User: A tryptophan between two acidic residues marks the strand at this site, on a DUF488 domain-containing protein from Planctomycetota.

The target sequence is MSVGIKTKSIYDEGTPGEGFRLLVMRRWPRGIRKTRIDEWDRDLSPSLGLLNDWIKKKIHFKEFKKRYVNEMRGSLQRQKIQLLAERAEKETIILLCHEEEDTYCHRKMLKELIDKCR

The starting nanobody is QVQLVETGGGLVQAGGSLRLSCAASGNINLLSRMGWFRQAPGKQRELVAAIDRYGMTNYADSVKGRFTISRDNTKGSVYLQMNSLKPEDTAVYYCAARLFLAPRGHYDYWGRGTQVTVSS

In silico complex, binder last:
């Protein structure tokens, strides 16, 4: 299996041995058993304020991405991103969140940030 | 590099209470879960209680309703309030901490332990 960072919807089918499954959401996803996840992390998900602005259509995607990337510059977030980059050299990590598509989801932005540290 | 130091153990009569404290030092920001394990003589070490950074807890069935785990993320401290103690709770209690991205069920750091003895 290739190593690195992959992104996936938590609602897509899992494959045995697919990698370390990291859920990046503020709230636990509806209908998902804890056995589907190796770790749940809220610190790498968008803040509630940012999520609310996005959901209520107060901001467009360009601003959402700008604000999310800025939030990931926090001390804890940078430490976690660095660890993810290091682990991704040796094993596959699957970034999971609710959205079916990557296009407008923070998991894709997070993958990009991690890959820049590699 | 995380060091864990337990305090609060001792001798108590059945039905009594004790409060264990665990102080974590070093790079504590990356600790995802902290918890308490115990080991009685001749027995395997077992999970007692664990808590994550967000306040989600897990308890062994044998202590549910009697023990309460809590965590202070700013101090890096974890506490175990033990009420209605039974002689079966007699053990060395170990504080343990799990790093972000550790395998499920794996704890990277362990304290030296503190003795809890519950007399009849």
């Amino acid at each position: 299996m290739s190593v690195g960072i992959k992104t996936k919807s938590i609602y897509d089918e899992g494959t045995p041995g697919e990698g370390f499954r990291l859920l990046v959401m503020r709230r636990w996803p509806r209908g998902i058993r804890k056995t589907r996840i190796d770790e749940w992390d809220r610190d790498l998900s968008p803040s509630l304020g940012l999520l609310n602005d996005w959901i209520k259509k107060k901001i467009h995607f360009k601003e959402f991405k700008k604000r999310y990337v800025n939030e990931m510059r926090g001390s804890l977030q940078r430490q976690k991103i660095q660890l993810l980059a290091e682990r991704a050299e040796k094993e596959t990590i699957i970034l999971l969140c609710h959205e079916e598509e990557d296009t407008y989801c923070h998991r894709k932005m997070l993958k990009e940030l991690i890959d820049k540290c590699r | 590099q995380v060091q864990l130091v337990e305090t609060g153990g001792g001798l108590v009569q059945a039905g009594g209470s004790l409060r264990l404290s665990c102080a974590a030092s070093g790079n504590i920001n990356l600790l995802s879960r902290m918890g308490w394990f115990r080991q009685a003589p001749g027995k395997q070490r077992e999970l007692v209680a664990a808590i994550d950074r967000y306040g989600m807890t897990n308890y062994a069935d044998s202590v549910k309703g009697r023990f309460t785990i809590s965590r202070d993320n700013t101090k890096g401290s974890v506490y175990l309030q033990m009420n209605s103690l039974k002689p079966e709770d007699t053990a060395v209690y170990y504080c343990a901490a799990r790093l972000f991205l550790a395998p499920r069920g794996h704890y990277d750091y362990w304290g030296r332990g503190t003795q809890v003895t519950v007399s009849s």

How should I read its variants?

Expert: Every structure and outcome here is computed, with no experiment behind it. Numbering is sequential along each chain, rather than by an antibody scheme. Mutations are always the binder's, and each round is compared with the parent, the best design so far.

User: The first round makes L99K, F100Y and L101M in CDR3. L99 has no steady contact, F100 rests on target L22, E39, D41, K80 and L84, and L101 on F20, L83, L84 and R87. Better, worse or a tie?

Expert: Predicted better, so this becomes the parent. Y100 adds a hydrogen bond to target D41. M101 keeps the backbone bonds to E39 and R87 and reaches L22 and I93, while K99 only grazes E39. The hydroxyl and the flexible methionine may both help, though neither is tested alone.

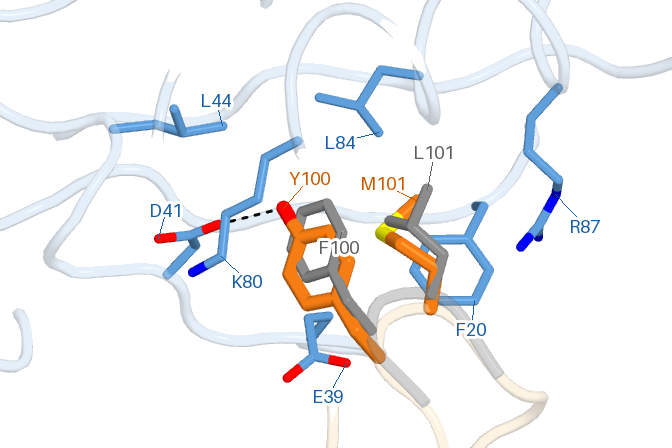
L101M and F100Y near target F20, E39, D41 and L84, with old side chains gray, new ones orange and the target blue. Each close-up shows one of several predicted models, with close polar atoms joined by dashes; some don't hold up in repeat predictions, and the text doesn't count them.

User: How do R53K and Y100H change affinity? R53 in CDR2 brushes target D43 and L76; Y100 bonds to D41 and lies against E39, K80 and L83.

Expert: They probably lower it sharply, and no reliable pose emerges. Histidine may be too short to replace tyrosine, but R53K could also contribute.

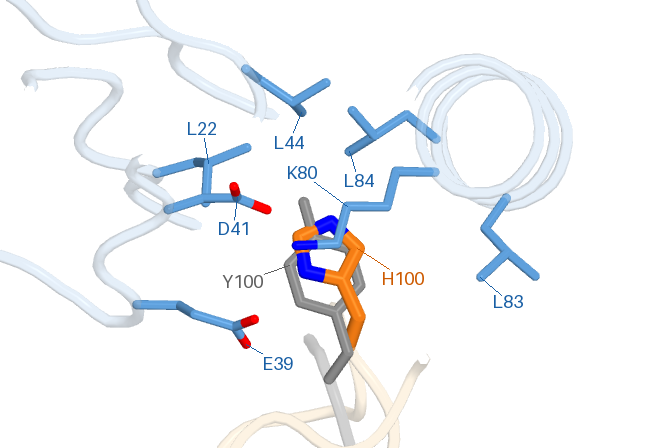
Y100H beside target E39, D41, K80 and L83.

User: Give a verdict on L30I, Y54T and K99N. L30 in CDR1 touches target K80, Y54 in CDR2 covers W40 and R42 and bonds to R42's backbone, and K99 grazes E39.

Expert: Far looser in the prediction, with no trustworthy placement. Threonine lacks tyrosine's ring and reach, one plausible cause.

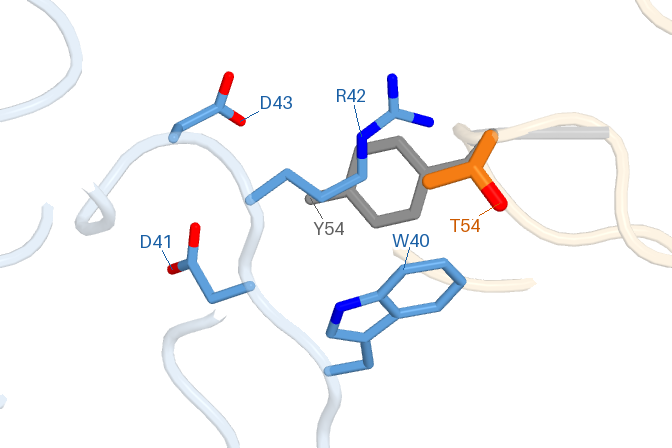
Y54T laid onto the parent's pose, near target W40 and R42.

User: What do L30F and T57Y do to the interaction? L30 touches target K80, and T57 in CDR2 has no lasting partner.

Expert: They are predicted to tighten it, and both carry forward. F30 spreads across target L76, Q79, K80 and L83, Y57 bonds to K34's backbone, and Y54 gains a bond to W40's backbone. The broad phenylalanine ring likely suits that partly greasy helical surface, though Y57 may share the credit.

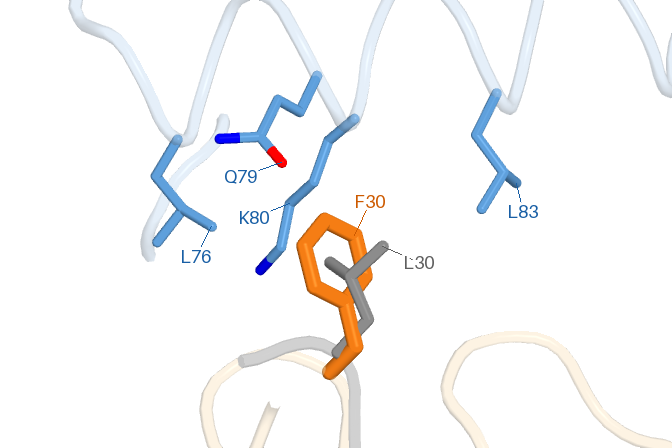
L30F against target L76, Q79, K80 and L83.

User: Weaker or stronger with S32Y, D52F and R98Y? S32 in CDR1 skims target E39, and D52 in CDR2 skims W40. R98 in CDR3 forms a salt bridge with E39 and bonds to D38's backbone.

Expert: Predicted much weaker, without a credible pose. The added rings may crowd the interface, and tyrosine cannot supply arginine's charge.

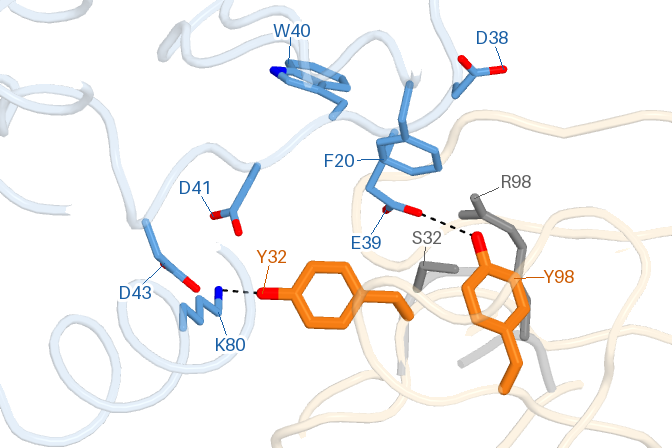
S32Y and R98Y near target D38, E39 and W40.

User: How would you label Y54D, R98K and R104V? Y54 lies on target W40 and R42, bonding to both backbones. R98 holds D38 and E39, and R104 in CDR3 touches T35 and bonds to I37's backbone.

Expert: Far worse, as modelled. D54 gains a salt bridge with target R42, K98 keeps the one with E39, and V104 touches D38. All three lose their bonds to the target's backbone, which charge pairing apparently cannot offset.

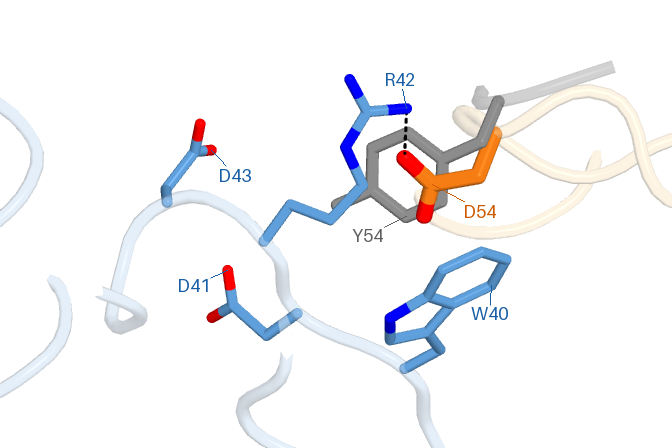
Y54D beside target W40 and R42.

User: What happens to affinity with D52L and R98Y? D52 skims target W40, while R98 grips D38 and E39.

Expert: It probably drops steeply. Neither new residue finds a steady partner, and R104 leaves target T35. S32 picks up a bond to E39, seemingly a poor substitute for the salt bridge.

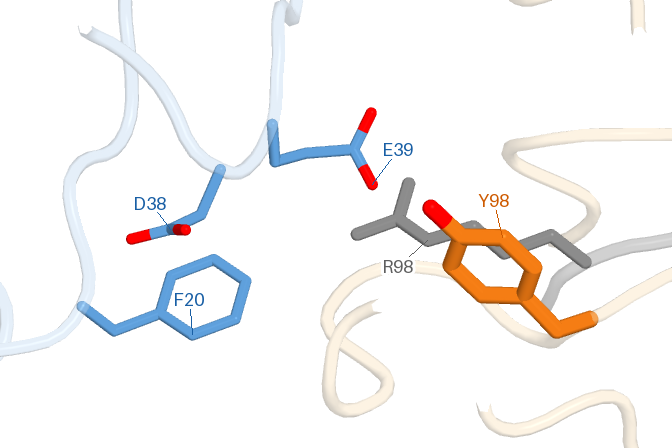
R98Y near target F20, D38 and E39.

User: Tighter, looser or the same with N29T and F30H in CDR1? N29 brushes target L76, and F30 covers L76, Q79, K80 and L83.

Expert: Much looser, by prediction. T29 loses contact and H30 only grazes target Q79. A smaller, polar ring probably suits those leucines poorly.

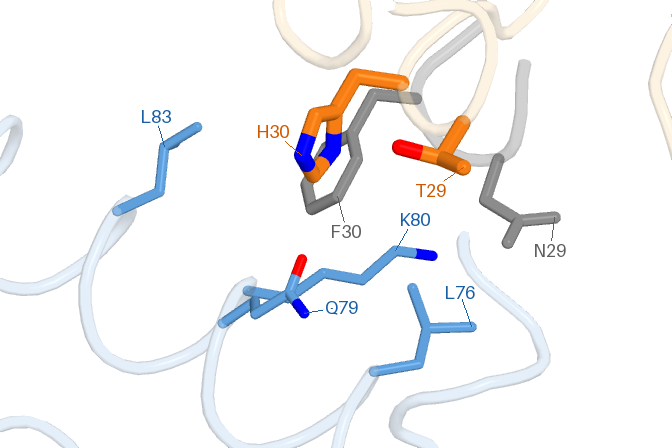
F30H and N29T near target L76, Q79, K80 and L83.

User: What do R33T, D52N and G55E do? R33 in CDR1 sits near target K34, another positive charge. In CDR2, D52 skims W40 and G55 has no steady contact.

Expert: The modelled interaction tightens, making this the parent. T33 and E55 have no steady partners, N52 still skims target W40, and Y54 loses its bond to W40's backbone. Relief of repulsion with K34 may help, since no new contact explains the gain.

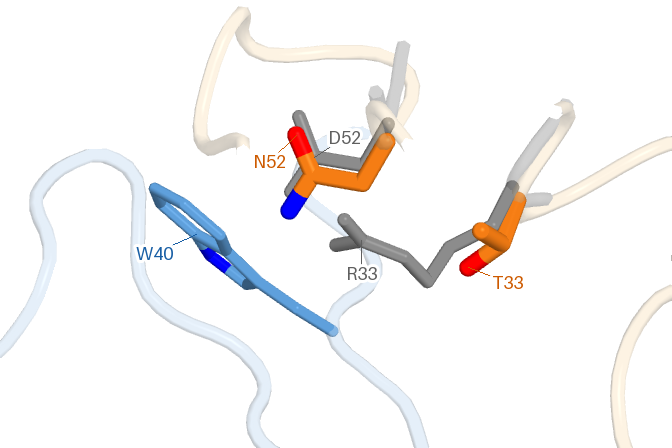
D52N and R33T with target W40.

User: Is the binder weaker or stronger with Y54H, N58D and Y100F? Y54 bonds to target R42's backbone, N58 in CDR2 brushes K34, and Y100 bonds to D41.

Expert: Weaker, in the prediction. H54 bonds to target W40's backbone instead, and D58 still brushes K34. F100 keeps its packing but loses the D41 bond, suggesting that the hydroxyl is useful.

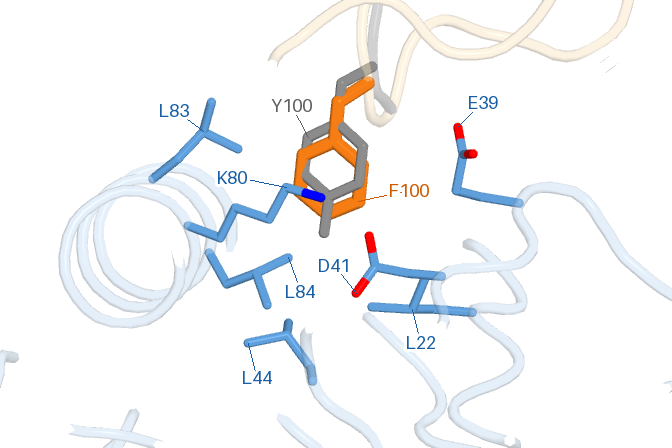
Y100F beside target E39, D41, K80 and L83.

User: Rate Y54F with M101L. Y54 covers target W40 and R42; M101 nestles among F20, L22, E39, L84 and I93.

Expert: Predicted far worse. F54 keeps its packing but cannot bond to target R42's backbone. L101 touches R87 yet misses L22 and I93, and binder R53 nears the like-charged K80. Both the missing hydroxyl and leucine's shorter reach could matter.

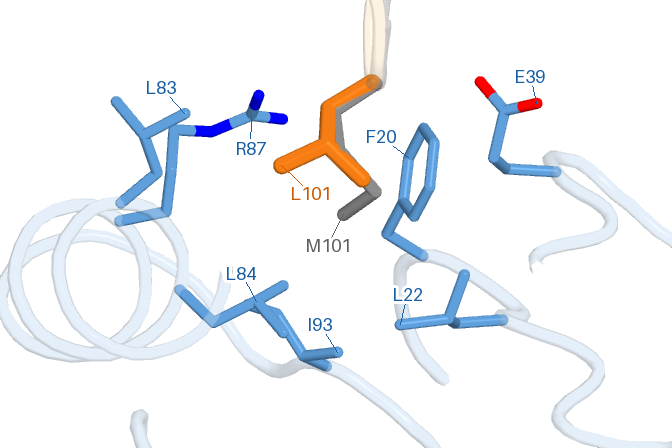
M101L among target F20, L22, L84, R87 and I93.

User: How do F30L and M56A affect affinity? F30 spans target L76, Q79, K80 and L83, and M56 in CDR2 lies against W28, K34 and W40.

Expert: They probably lower it. L30 retains only target K80, A56 has no steady contact, and Y57 loses its K34 bond. The smaller side chains likely leave hydrophobic surface uncovered.

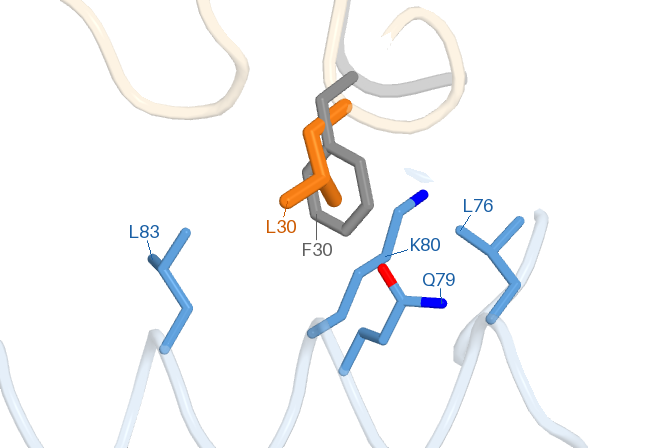
F30L near target L76, Q79, K80 and L83.

User: Your verdict on Y57R, R98K and A102I? Y57 bonds to target K34's backbone, R98 holds D38 and E39, and A102 in CDR3 grazes F20.

Expert: Looser, as computed. R57 merely brushes target K34, and I102 skims F20 and D38. K98 keeps the salt bridge but loses the D38 bond, while R104 loses its I37 bond. Lysine seems to preserve arginine's charge without its wider hydrogen bonding.

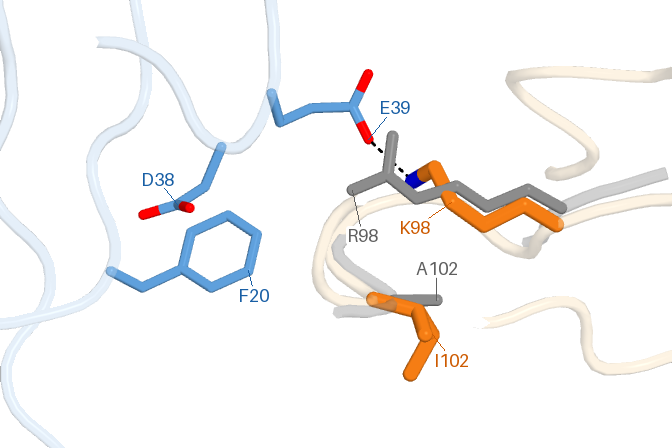
R98K and A102I near target F20, D38 and E39.

User: Say what F30M, Y54F and A102V do. F30 covers the target's surface from L76 to L83, Y54 bonds to R42's backbone, and A102 grazes F20.

Expert: They are expected to loosen the interaction greatly. M30 touches only target K80, F54 packs without the bond, and V102 still just grazes F20. R98's bond to D38 also goes. Hydrophobic character alone appears insufficient at positions 30 and 54.

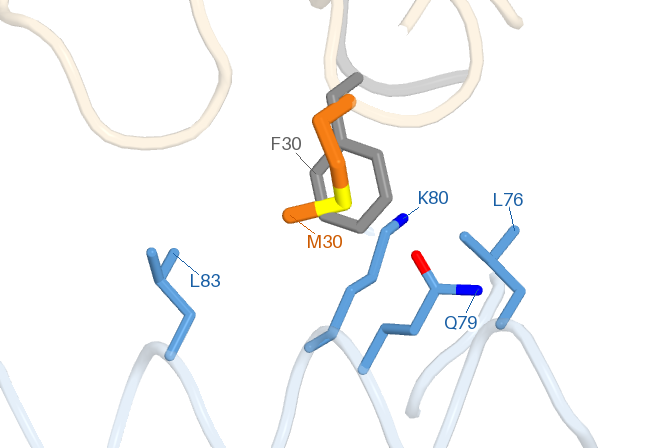
F30M near target L76, Q79, K80 and L83.

User: Stronger or weaker with Y57R, R98E and K99Q? Y57 bonds to target K34, R98 pairs with E39, and K99 grazes E39.

Expert: Predicted far weaker. None of the new residues holds a steady contact, and M56 slips off target W28. E98 brings negative charge toward acidic D38 and E39, so repulsion is a likely contributor.

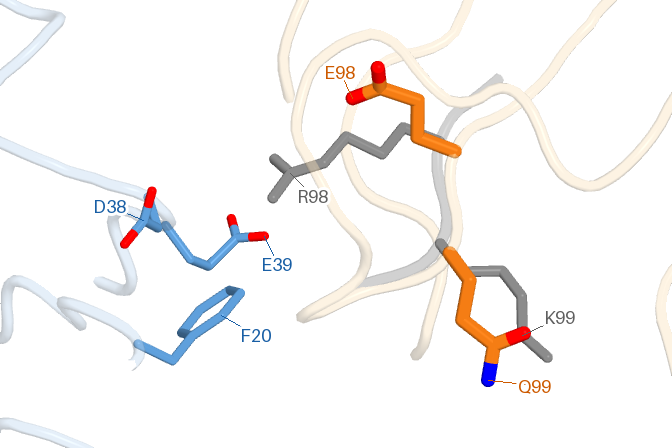
R98E and K99Q near target D38 and E39.

User: Better, worse or a tie for Y100D, M101E and R104Y? Y100 bonds to target D41, M101 sits among F20, L22, L84 and I93, and R104 contacts T35, I37 and D38.

Expert: Far worse by prediction, with no dependable pose. The new acids would face a hydrophobic patch bordered by target E39 and D41, probably a poor match on both counts.

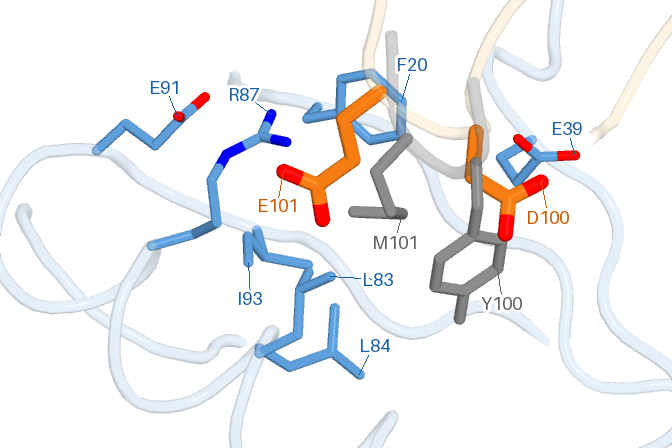
Y100D and M101E laid onto the parent's pose, near target F20, E39, L84 and I93.

User: How does affinity respond to Y54Q and A102K? Y54 covers target W40 and R42, and A102 brushes F20.

Expert: It probably falls a long way. Q54 still packs there but bonds to target W40's backbone instead of R42's, and K102 only brushes F20. R98 and R104 lose their bonds to D38 and I37, so the disturbance may extend along CDR3.

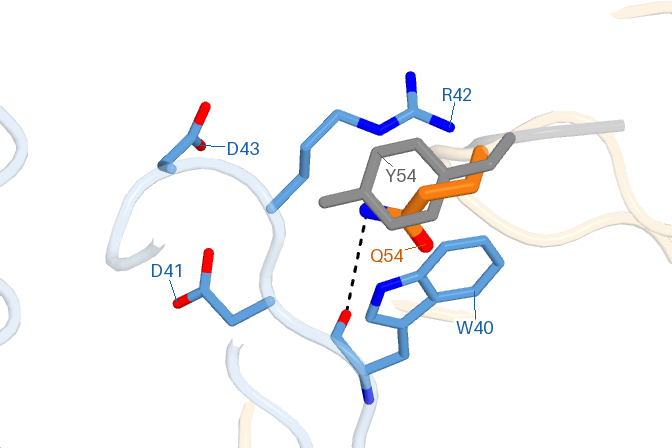
Y54Q beside target W40 and R42.

User: Tighter or looser with M56F and M101K? M56 lies against target W28, K34 and W40, and M101 against F20, L22, L84 and I93.

Expert: Predicted much looser, and the pose is unresolved. Burying lysine's charge among hydrophobic residues is likely costly, and a rigid ring at 56 may also fit badly.

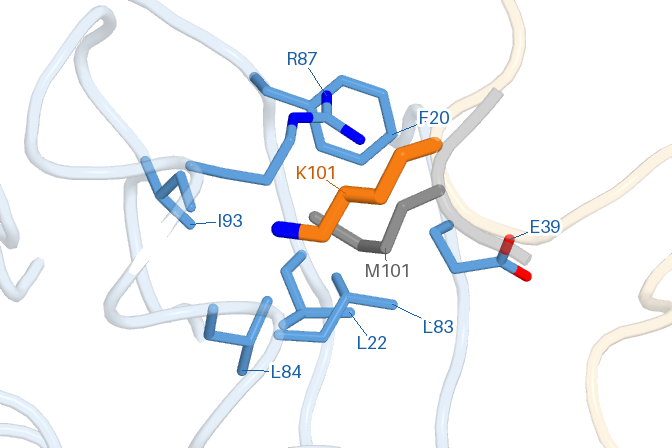
M101K laid onto the parent's pose, among target F20, L22, L84 and I93.

User: What do R53K, Y100F and M101F do to the interaction? R53 has no steady partner, Y100 touches target E39, D41, K80 and L83, and M101 reaches in to I93.

Expert: They loosen it greatly in the model. K53 brushes target D43. F101 packs widely but misses I93, while F100 keeps only K80 and F30 loses L83. The bulkier ring at 101 may displace its neighbours.

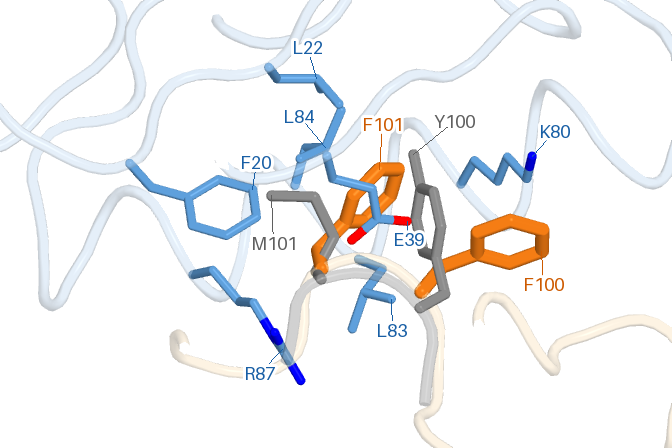
M101F and Y100F among target F20, L22, E39, K80 and L83.

User: Which design comes out best overall?

Expert: The parent from round nine, carrying L30F, R33T, D52N, G55E, T57Y, L99K, F100Y and L101M. It is predicted to be far better than the start, with a confidently modelled interface.

Its sequence is QVQLVETGGGLVQAGGSLRLSCAASGNINFLSTMGWFRQAPGKQRELVAAINRYEMYNYADSVKGRFTISRDNTKGSVYLQMNSLKPEDTAVYYCAARKYMAPRGHYDYWGRGTQVTVSS

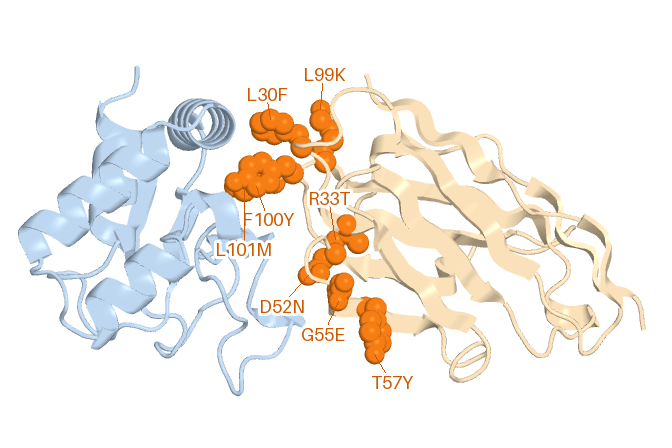
The final complex, with the target pale blue, the binder pale orange and the changed side chains as orange spheres.

User: What does this target want from a binder?

Expert: Mutations always came in groups, so individual preferences are inferences. In CDR3, the predictions favor arginine at 98 for target D38 and E39, tyrosine at 100 to pack and bond to D41, flexible methionine at 101 for the patch around F20, L22, L84 and I93, and arginine at 104 to reach I37's backbone.

Elsewhere they favor phenylalanine at 30 against target L76 and L83, tyrosine at 54 for W40 and R42, methionine at 56 against W28 and W40, and tyrosine at 57 by K34. They disfavor charge or a bulky ring at 101, loss of the positive charge at 98, smaller or polar residues at 30, and removal of the tyrosine hydroxyls at 54 and 100.